# Editing a nanobody against Alba

The target is Alba, an archaeal DNA/RNA-binding protein: MDSQLDTIRVGKKEVWAYVTACITSFNSGCKELTIRARGSAISKAVDVVNSLERSFLRKVEVKEIKISSDELDDGNKKVWKSAIEIKIAVS

The starting nanobody, numbered sequentially along its chain: QVQLVESGGGLVQAGGSLRLSCAVSGRISDSLAVGWFRQAPGKEREFVAGIIWYAGVAYVADSAKGRFTISRDNAKNSVYLQMDSLKPEDTALYYCAAVDMGRNPGLIRVEDVDYWGQGTQVTVSS

Here is the predicted structure of the unmutated complex.
């Protein structure tokens, strides 16, 4: 159930930090990762995947891309955020 | 702003081992990746191995996988390439190289490299 090594949530850090996290997970034996991001972090999530494909020696394959509009409840009011989920694999 | 000084090259018999060192100095940041390229006579310079400085996360070209290991020593600000089971085709000039991953998060392509060392010769005899 818990998949902590196979999910990377893109937030405020620089692209290279998330790329590093992905490489760490693949080096630990993971074959697939899910890259998740909301709002302004979506562009950064795509940058992470593109950087891996350009800069990683192993073939990186994009298996699936899902887009959605997430409803968030922060206790005060309803907030909508665009979201992306990118599933990648190494062979 | 970053200086790279290689050492440890030399002549070794096939099947032997050699350890290359790269002393890293200057402005070292968390976004630095450091690694090794090599150039055999008549061939283009090619990536061998790299390590992400702050995390110590390594990645190695297929031709070197299982035989070469890259590591970092924080106390000495150095990166090492341990080369085992050496073959004559490993004969090349080996270069330490570095990239600022804040600009381009990869150290695989020659054109993306920000800093080069002077090179150290590795010669593997039959």

All structures and effects on binding here are computed, and none has been tested experimentally.

## I52L+N104A+I108R

Would I52L+N104A+I108R mature affinity? No, predicted affinity falls far below that of the starting design, our first incumbent. Originally, I52 in CDR2 packs against Alba's T20, while in CDR3, N104 grazes Alba's R54 and I108 rests on its S55, F56 and L57. The variant has no reliable pose. An arginine near the target's R54 and R58 may be repelled, but that edit is not isolated.

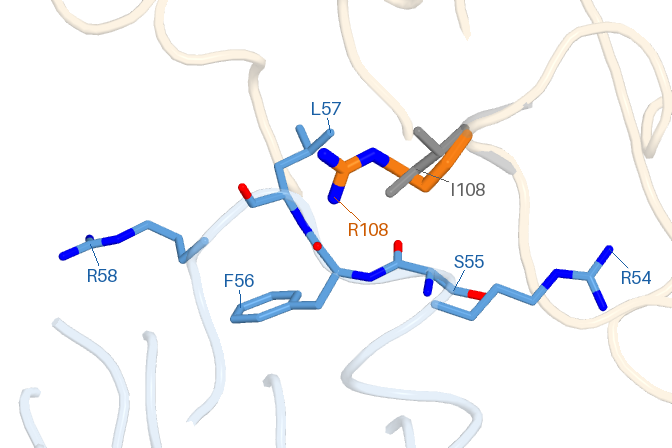
I108R overlaid on the incumbent's pose near Alba's R54 to R58, with the old side chain gray, the new one orange and target residues blue. These views use one predicted model apiece and draw its polar contacts as dashes; only those that persist from model to model count as bonds in the text.

## I52N+V57Y+G106N

Following I52N+V57Y+G106N, how does the binder compare with the incumbent? It is predicted to bind worse. I52 and V57 give CDR2 a hydrophobic face against Alba's T20 and I23, and G106 in CDR3 brushes Alba's S55. Added polarity or bulk could disturb that fit, though the new pose is too uncertain to tell.

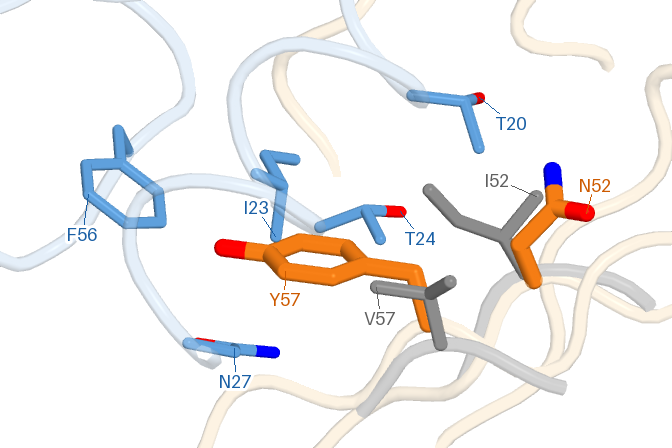
V57Y and I52N overlaid on the incumbent's pose near Alba's T20, I23 and F56.

## S31R+Y54A+M101F

Is S31R+Y54A+M101F a downgrade? Yes, the prediction is for weaker binding, with no dependable pose. S31 in CDR1, Y54 in CDR2 and M101 in CDR3 all pack against Alba's W16, so these edits plausibly disrupt the pocket around that tryptophan.

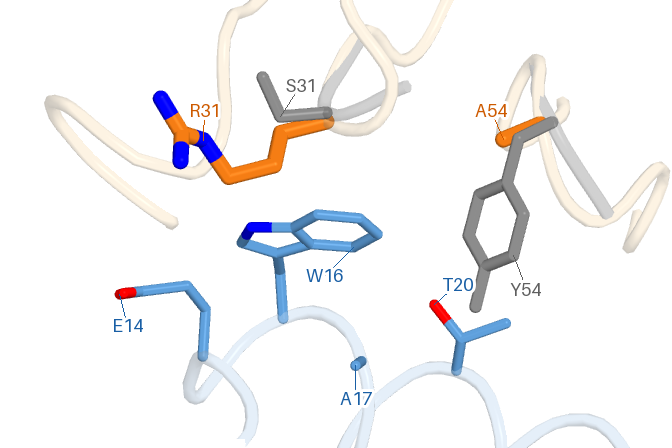
S31R and Y54A overlaid on the incumbent's pose near Alba's W16 and T20.

## A58G+N104L+P105R

If we introduce A58G+N104L+P105R, should the binder improve? No, expect a steep decline. In the incumbent, A58 in CDR2 makes a backbone hydrogen bond to Alba's N27, and N104 skims its R54. P105 in CDR3 packs on the target's W16 and S51, with a backbone hydrogen bond to S55. The variant cannot be placed confidently, and the responsible edit is unclear.

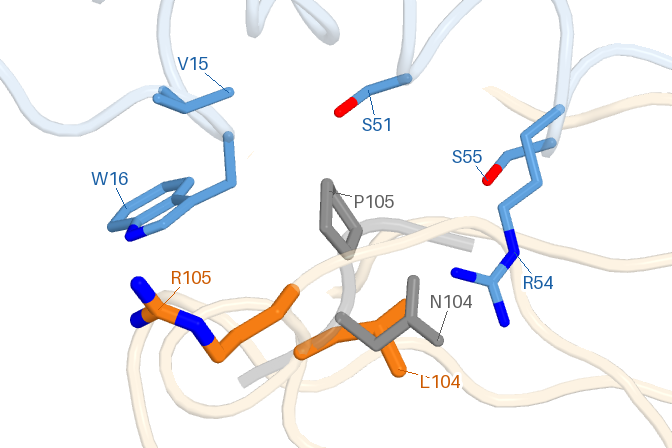
P105R and N104L overlaid on the incumbent's pose near Alba's W16, S51 and S55.

## S31D+I52T+R109K

Does binding rise after S31D+I52T+R109K? No, predicted binding falls sharply, and the pose becomes uncertain. Lysine keeps the charge of R109, a CDR3 residue lying against Alba's similarly charged R54. The other edits add polarity where the binder meets the target's W16 and T20, which may weaken packing.

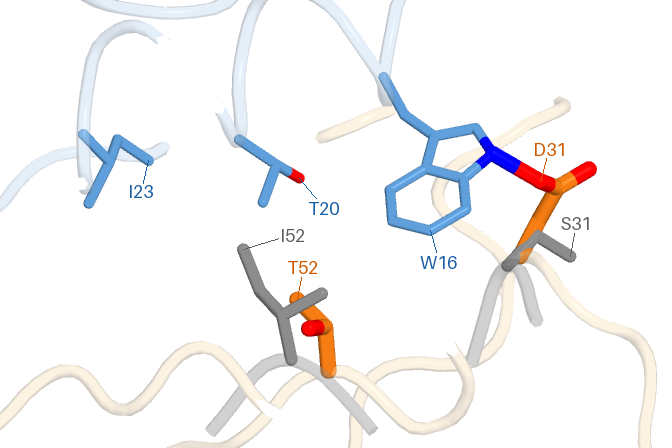
I52T and S31D beside Alba's W16, T20 and I23.

## I108L

What does I108L do to the interaction? It tightens it in the model, and this variant becomes the incumbent. Isoleucine packs on Alba's S55, F56 and L57, whereas leucine packs only on S55, so these contacts do not explain the gain. Leucine stays hydrophobic but branches farther from the backbone, perhaps letting CDR3 settle more comfortably.

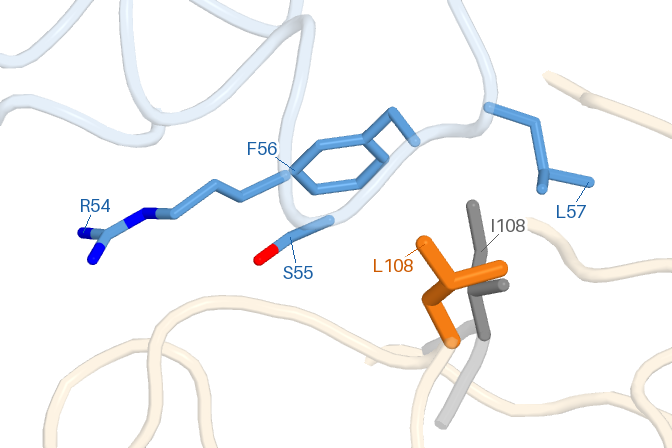
I108L beside Alba's S55, F56 and L57.

## V57D+P105I+R109K

Would V57D+P105I+R109K count as affinity maturation? No, it severely erodes predicted affinity and leaves no convincing pose. In the new incumbent, P105 and R109 touch the target only lightly, while V57 packs on Alba's I23. Burying an aspartate against that hydrophobic residue is a plausible cost, though the other edits may contribute.

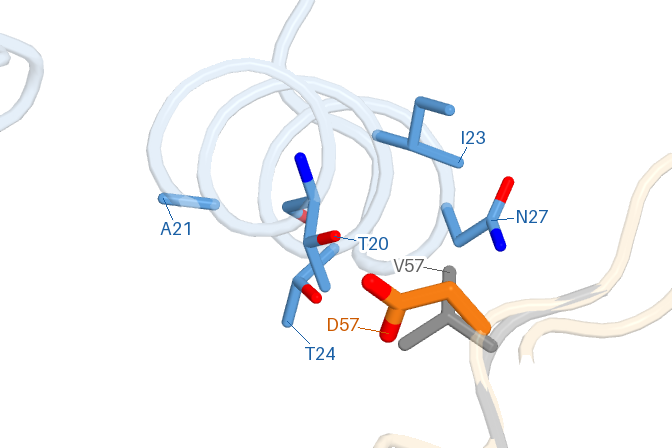
V57D overlaid on the incumbent's pose near Alba's T20, I23 and N27.

## D30I

How does D30I compare with the incumbent? It is predicted to bind far worse. D30 in CDR1 packs against Alba's W16, and a greasy side chain might seem a natural match for tryptophan. Yet the variant has no settled pose, suggesting that aspartate's shape or polarity helps hold the loop.

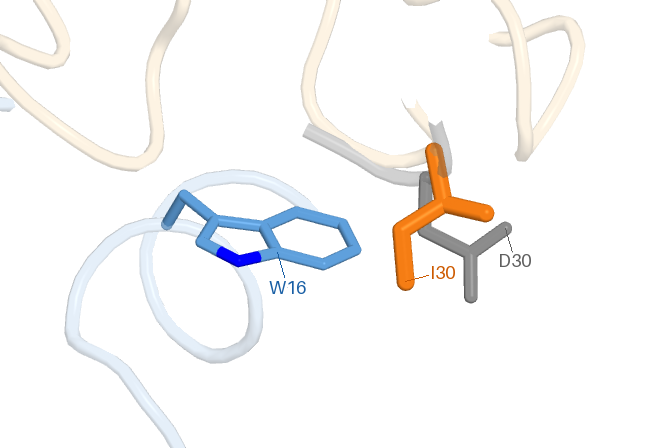
D30I beside Alba's W16.

## S31Y

Should we consider S31Y a downgrade? Yes, a large one by prediction. The small S31 sits against Alba's W16, and with tyrosine the model finds no trustworthy arrangement. There may be no room for another ring.

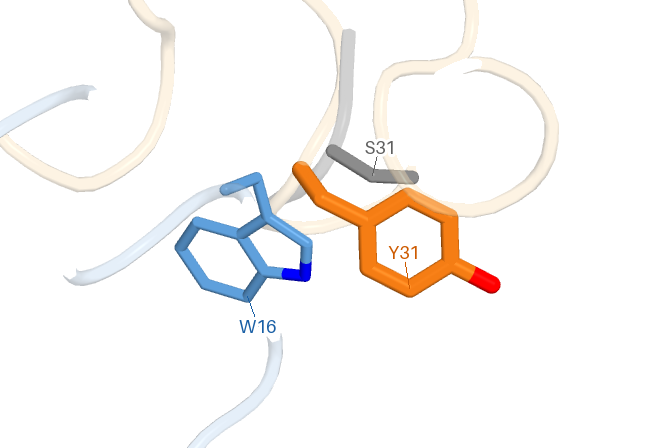
S31Y beside Alba's W16.

## M101Y

Can we expect M101Y to improve the binder? No, expect a major decline, with the pose in doubt. The incumbent's M101 packs against both W16 and F56 of Alba. A flexible methionine can mold itself to those rings in a way that rigid tyrosine probably cannot.

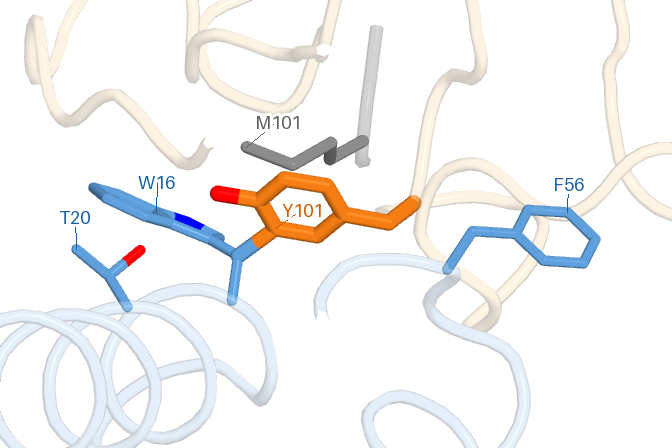
M101Y near Alba's W16, T20 and F56.

## M101I

Does M101I raise binding? No, computed binding drops steeply, and no clear pose emerges. Isoleucine is hydrophobic and about methionine's size, but shorter and branched. Reaching Alba's W16 and F56 therefore seems to depend on shape as well as hydrophobicity.

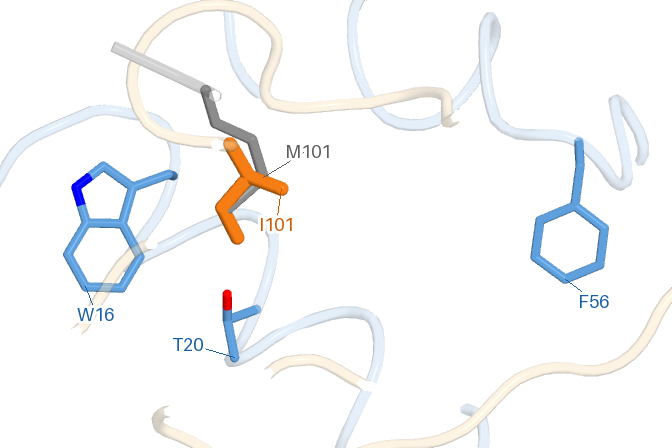
M101I near Alba's W16, T20 and F56.

## S31W+Y54N+L107H

What happens to the interaction with S31W+Y54N+L107H? It is predicted to loosen greatly, leaving the binder's position unresolved. Tryptophan may crowd Alba's W16, as suspected for S31Y, while Y54N removes a ring that packs on the target's W16 and T20. L107 in CDR3 only brushes Alba's S55 beforehand.

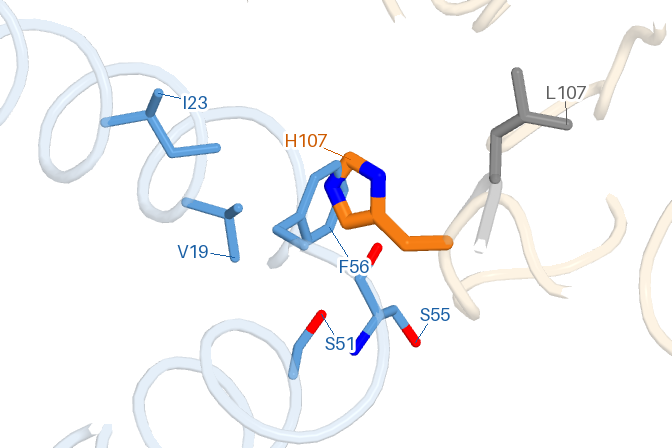
L107H overlaid on the incumbent's pose near Alba's S51, S55 and F56.

## L108W

Is L108W an affinity-maturing edit? No, it erodes predicted affinity. Leucine packs on Alba's S55, but tryptophan merely grazes its F56, and the pose shifts. The binder's Y59 gains packing on the target's L57, while I52 and M101 lose Alba's F56 and Y54 loses its T20. The large ring appears to push the binder out of register.

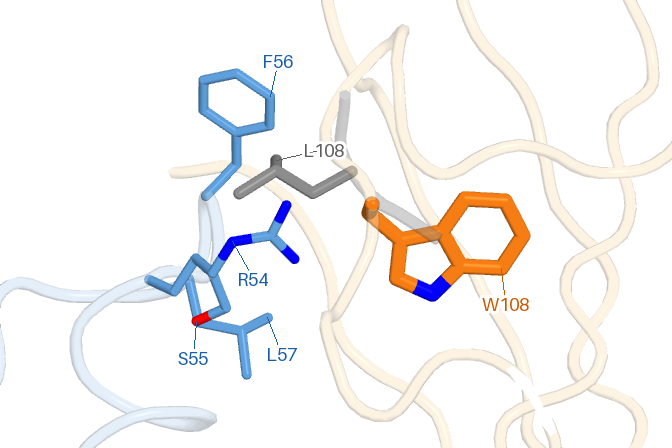
L108W beside Alba's S55, F56 and L57.

## S31R+I52L+M101F

How does the binder fare following S31R+I52L+M101F? It is modeled to bind much worse than the incumbent, without a credible pose. The original residues together cover Alba's W16, T20 and F56, with I52 touching the latter two. Reshaping them all may spoil a close fit.

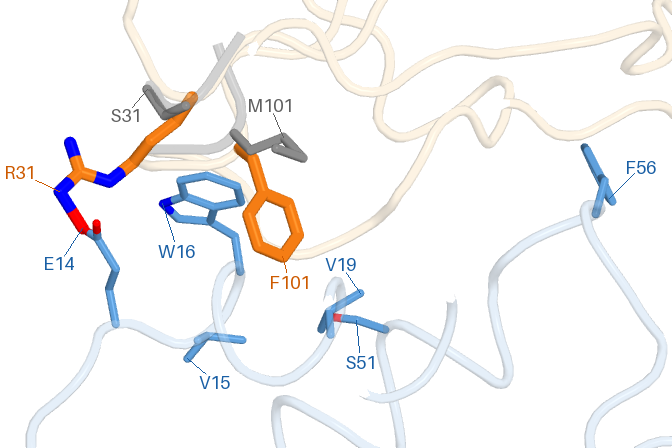
M101F and S31R near Alba's W16, S51 and F56.

## M101F

Is M101F alone a step down? Yes, a big predicted downgrade, again with an undetermined pose. Phenylalanine lacks tyrosine's hydroxyl and also loses, so polarity is unlikely to be the whole problem. The space by Alba's W16 and F56 seems to favor a slender, flexible chain.

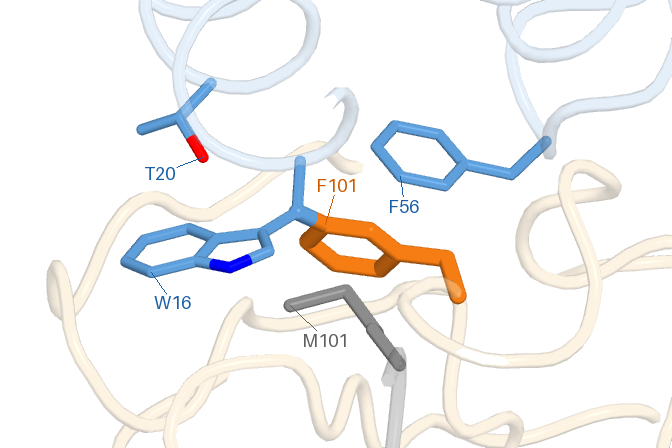
M101F near Alba's W16, T20 and F56.

## S31N+I52F+R109S

Should S31N+I52F+R109S bring an improvement? No, expect much weaker binding. Serine removes the like charge near Alba's R54, which R109 barely reaches, but the other edits add bulk against the target's W16, T20 and F56. With no firm pose, crowding remains a guess.

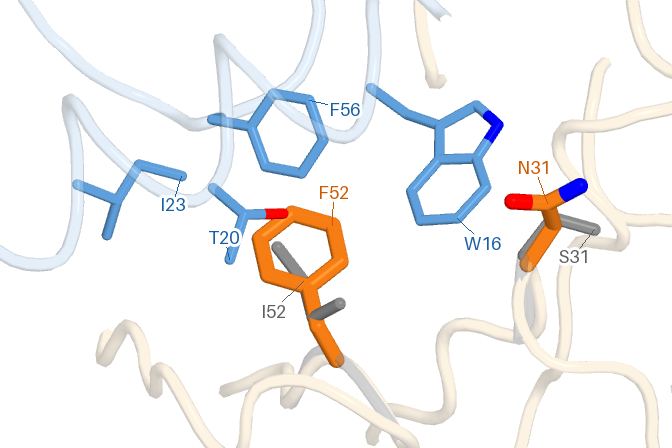
I52F and S31N overlaid on the incumbent's pose near Alba's W16, T20 and F56.

## S31N+P105R+G106F

Does binding go up after S31N+P105R+G106F? No, it falls a long way in the prediction, and the pose is unreliable. S31 packs on Alba's W16, while P105 and G106 lightly touch its S55 and F56. Enlarging the serine or replacing the flexible glycine could hurt, but the effects cannot be separated.

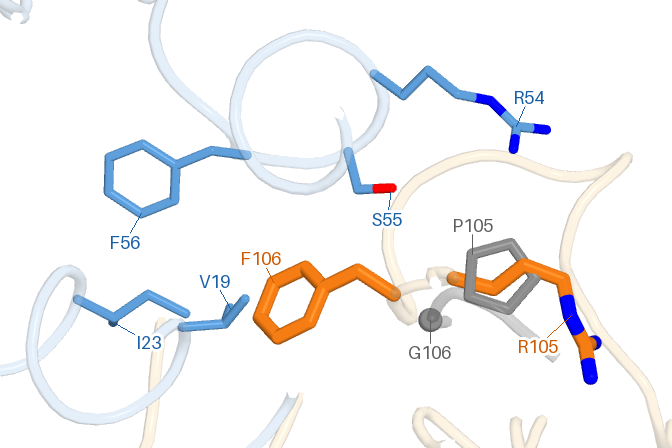
G106F and P105R overlaid on the incumbent's pose near Alba's R54, S55 and F56.

## A55K+A58G+P105R

What does A55K+A58G+P105R do to the interaction? It is predicted to tighten it greatly, and the variant becomes the incumbent. In CDR2, A55 grazes Alba's T20, whereas K55 makes no lasting contact, and G58 keeps the backbone hydrogen bond to Alba's N27. R105, like the proline, only skims the target's S55 and F56.

The new packing appears elsewhere: the binder's Y54 on Alba's A17, Y59 on its I23 and N104 on its V15. The loops may have resettled, though no single edit can take the credit. A58G and P105R lost earlier alongside N104L and before I108L, so their value seems to depend on context.

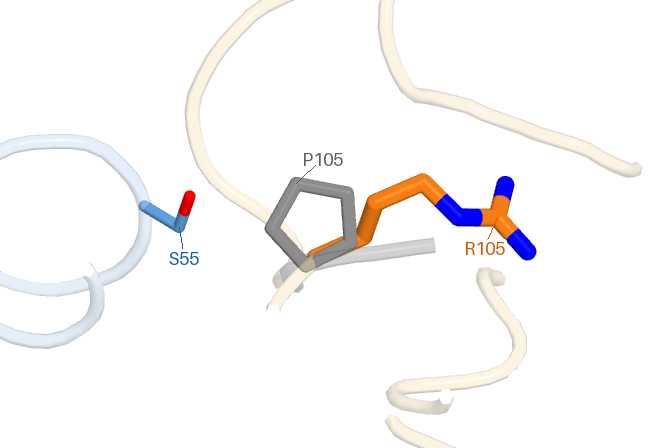
P105R beside Alba's S55.

## What Alba wants from a binder

The best design carries A55K+A58G+P105R+I108L. It has a confidently modeled interface and is predicted to bind far better than the start.

Its sequence: QVQLVESGGGLVQAGGSLRLSCAVSGRISDSLAVGWFRQAPGKEREFVAGIIWYKGVGYVADSAKGRFTISRDNAKNSVYLQMDSLKPEDTALYYCAAVDMGRNRGLLRVEDVDYWGQGTQVTVSS

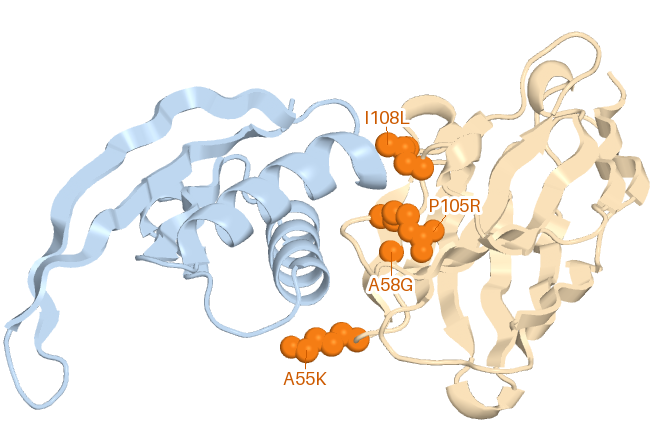
The final complex, with Alba pale blue, the nanobody pale orange and side chains that differ from the start as orange spheres.

The predictions favor a close fit around Alba's W16, supplied by the binder's D30, small S31, aromatic Y54 and flexible M101, which also reaches the target's F56. Alba's T20, I23 and F56 take hydrophobic packing from I52, V57 and Y59. The binder's position 58 bonds to Alba's N27 through its backbone, with either alanine or glycine.

In CDR3, the models prefer leucine at 108 to isoleucine or tryptophan, and it ends up against Alba's S55, F56 and R58. Polar contacts complete the interface: N104 hydrogen-bonds to the target's S51, L107 pairs backbones with its S55, R109 bonds to the backbone of its R54 despite nearby positive charges, and framework D62 forms a salt bridge with its K59.

The single edits argue against isoleucine at 30, tyrosine at 31, rings or branching at 101, and tryptophan at 108. Changes at 52, 54, 57 and 104 lose only in combinations, so the case against them is weaker. Overall, the predictions favor preserving the pocket around Alba's W16 and adjusting the loop residues farther out.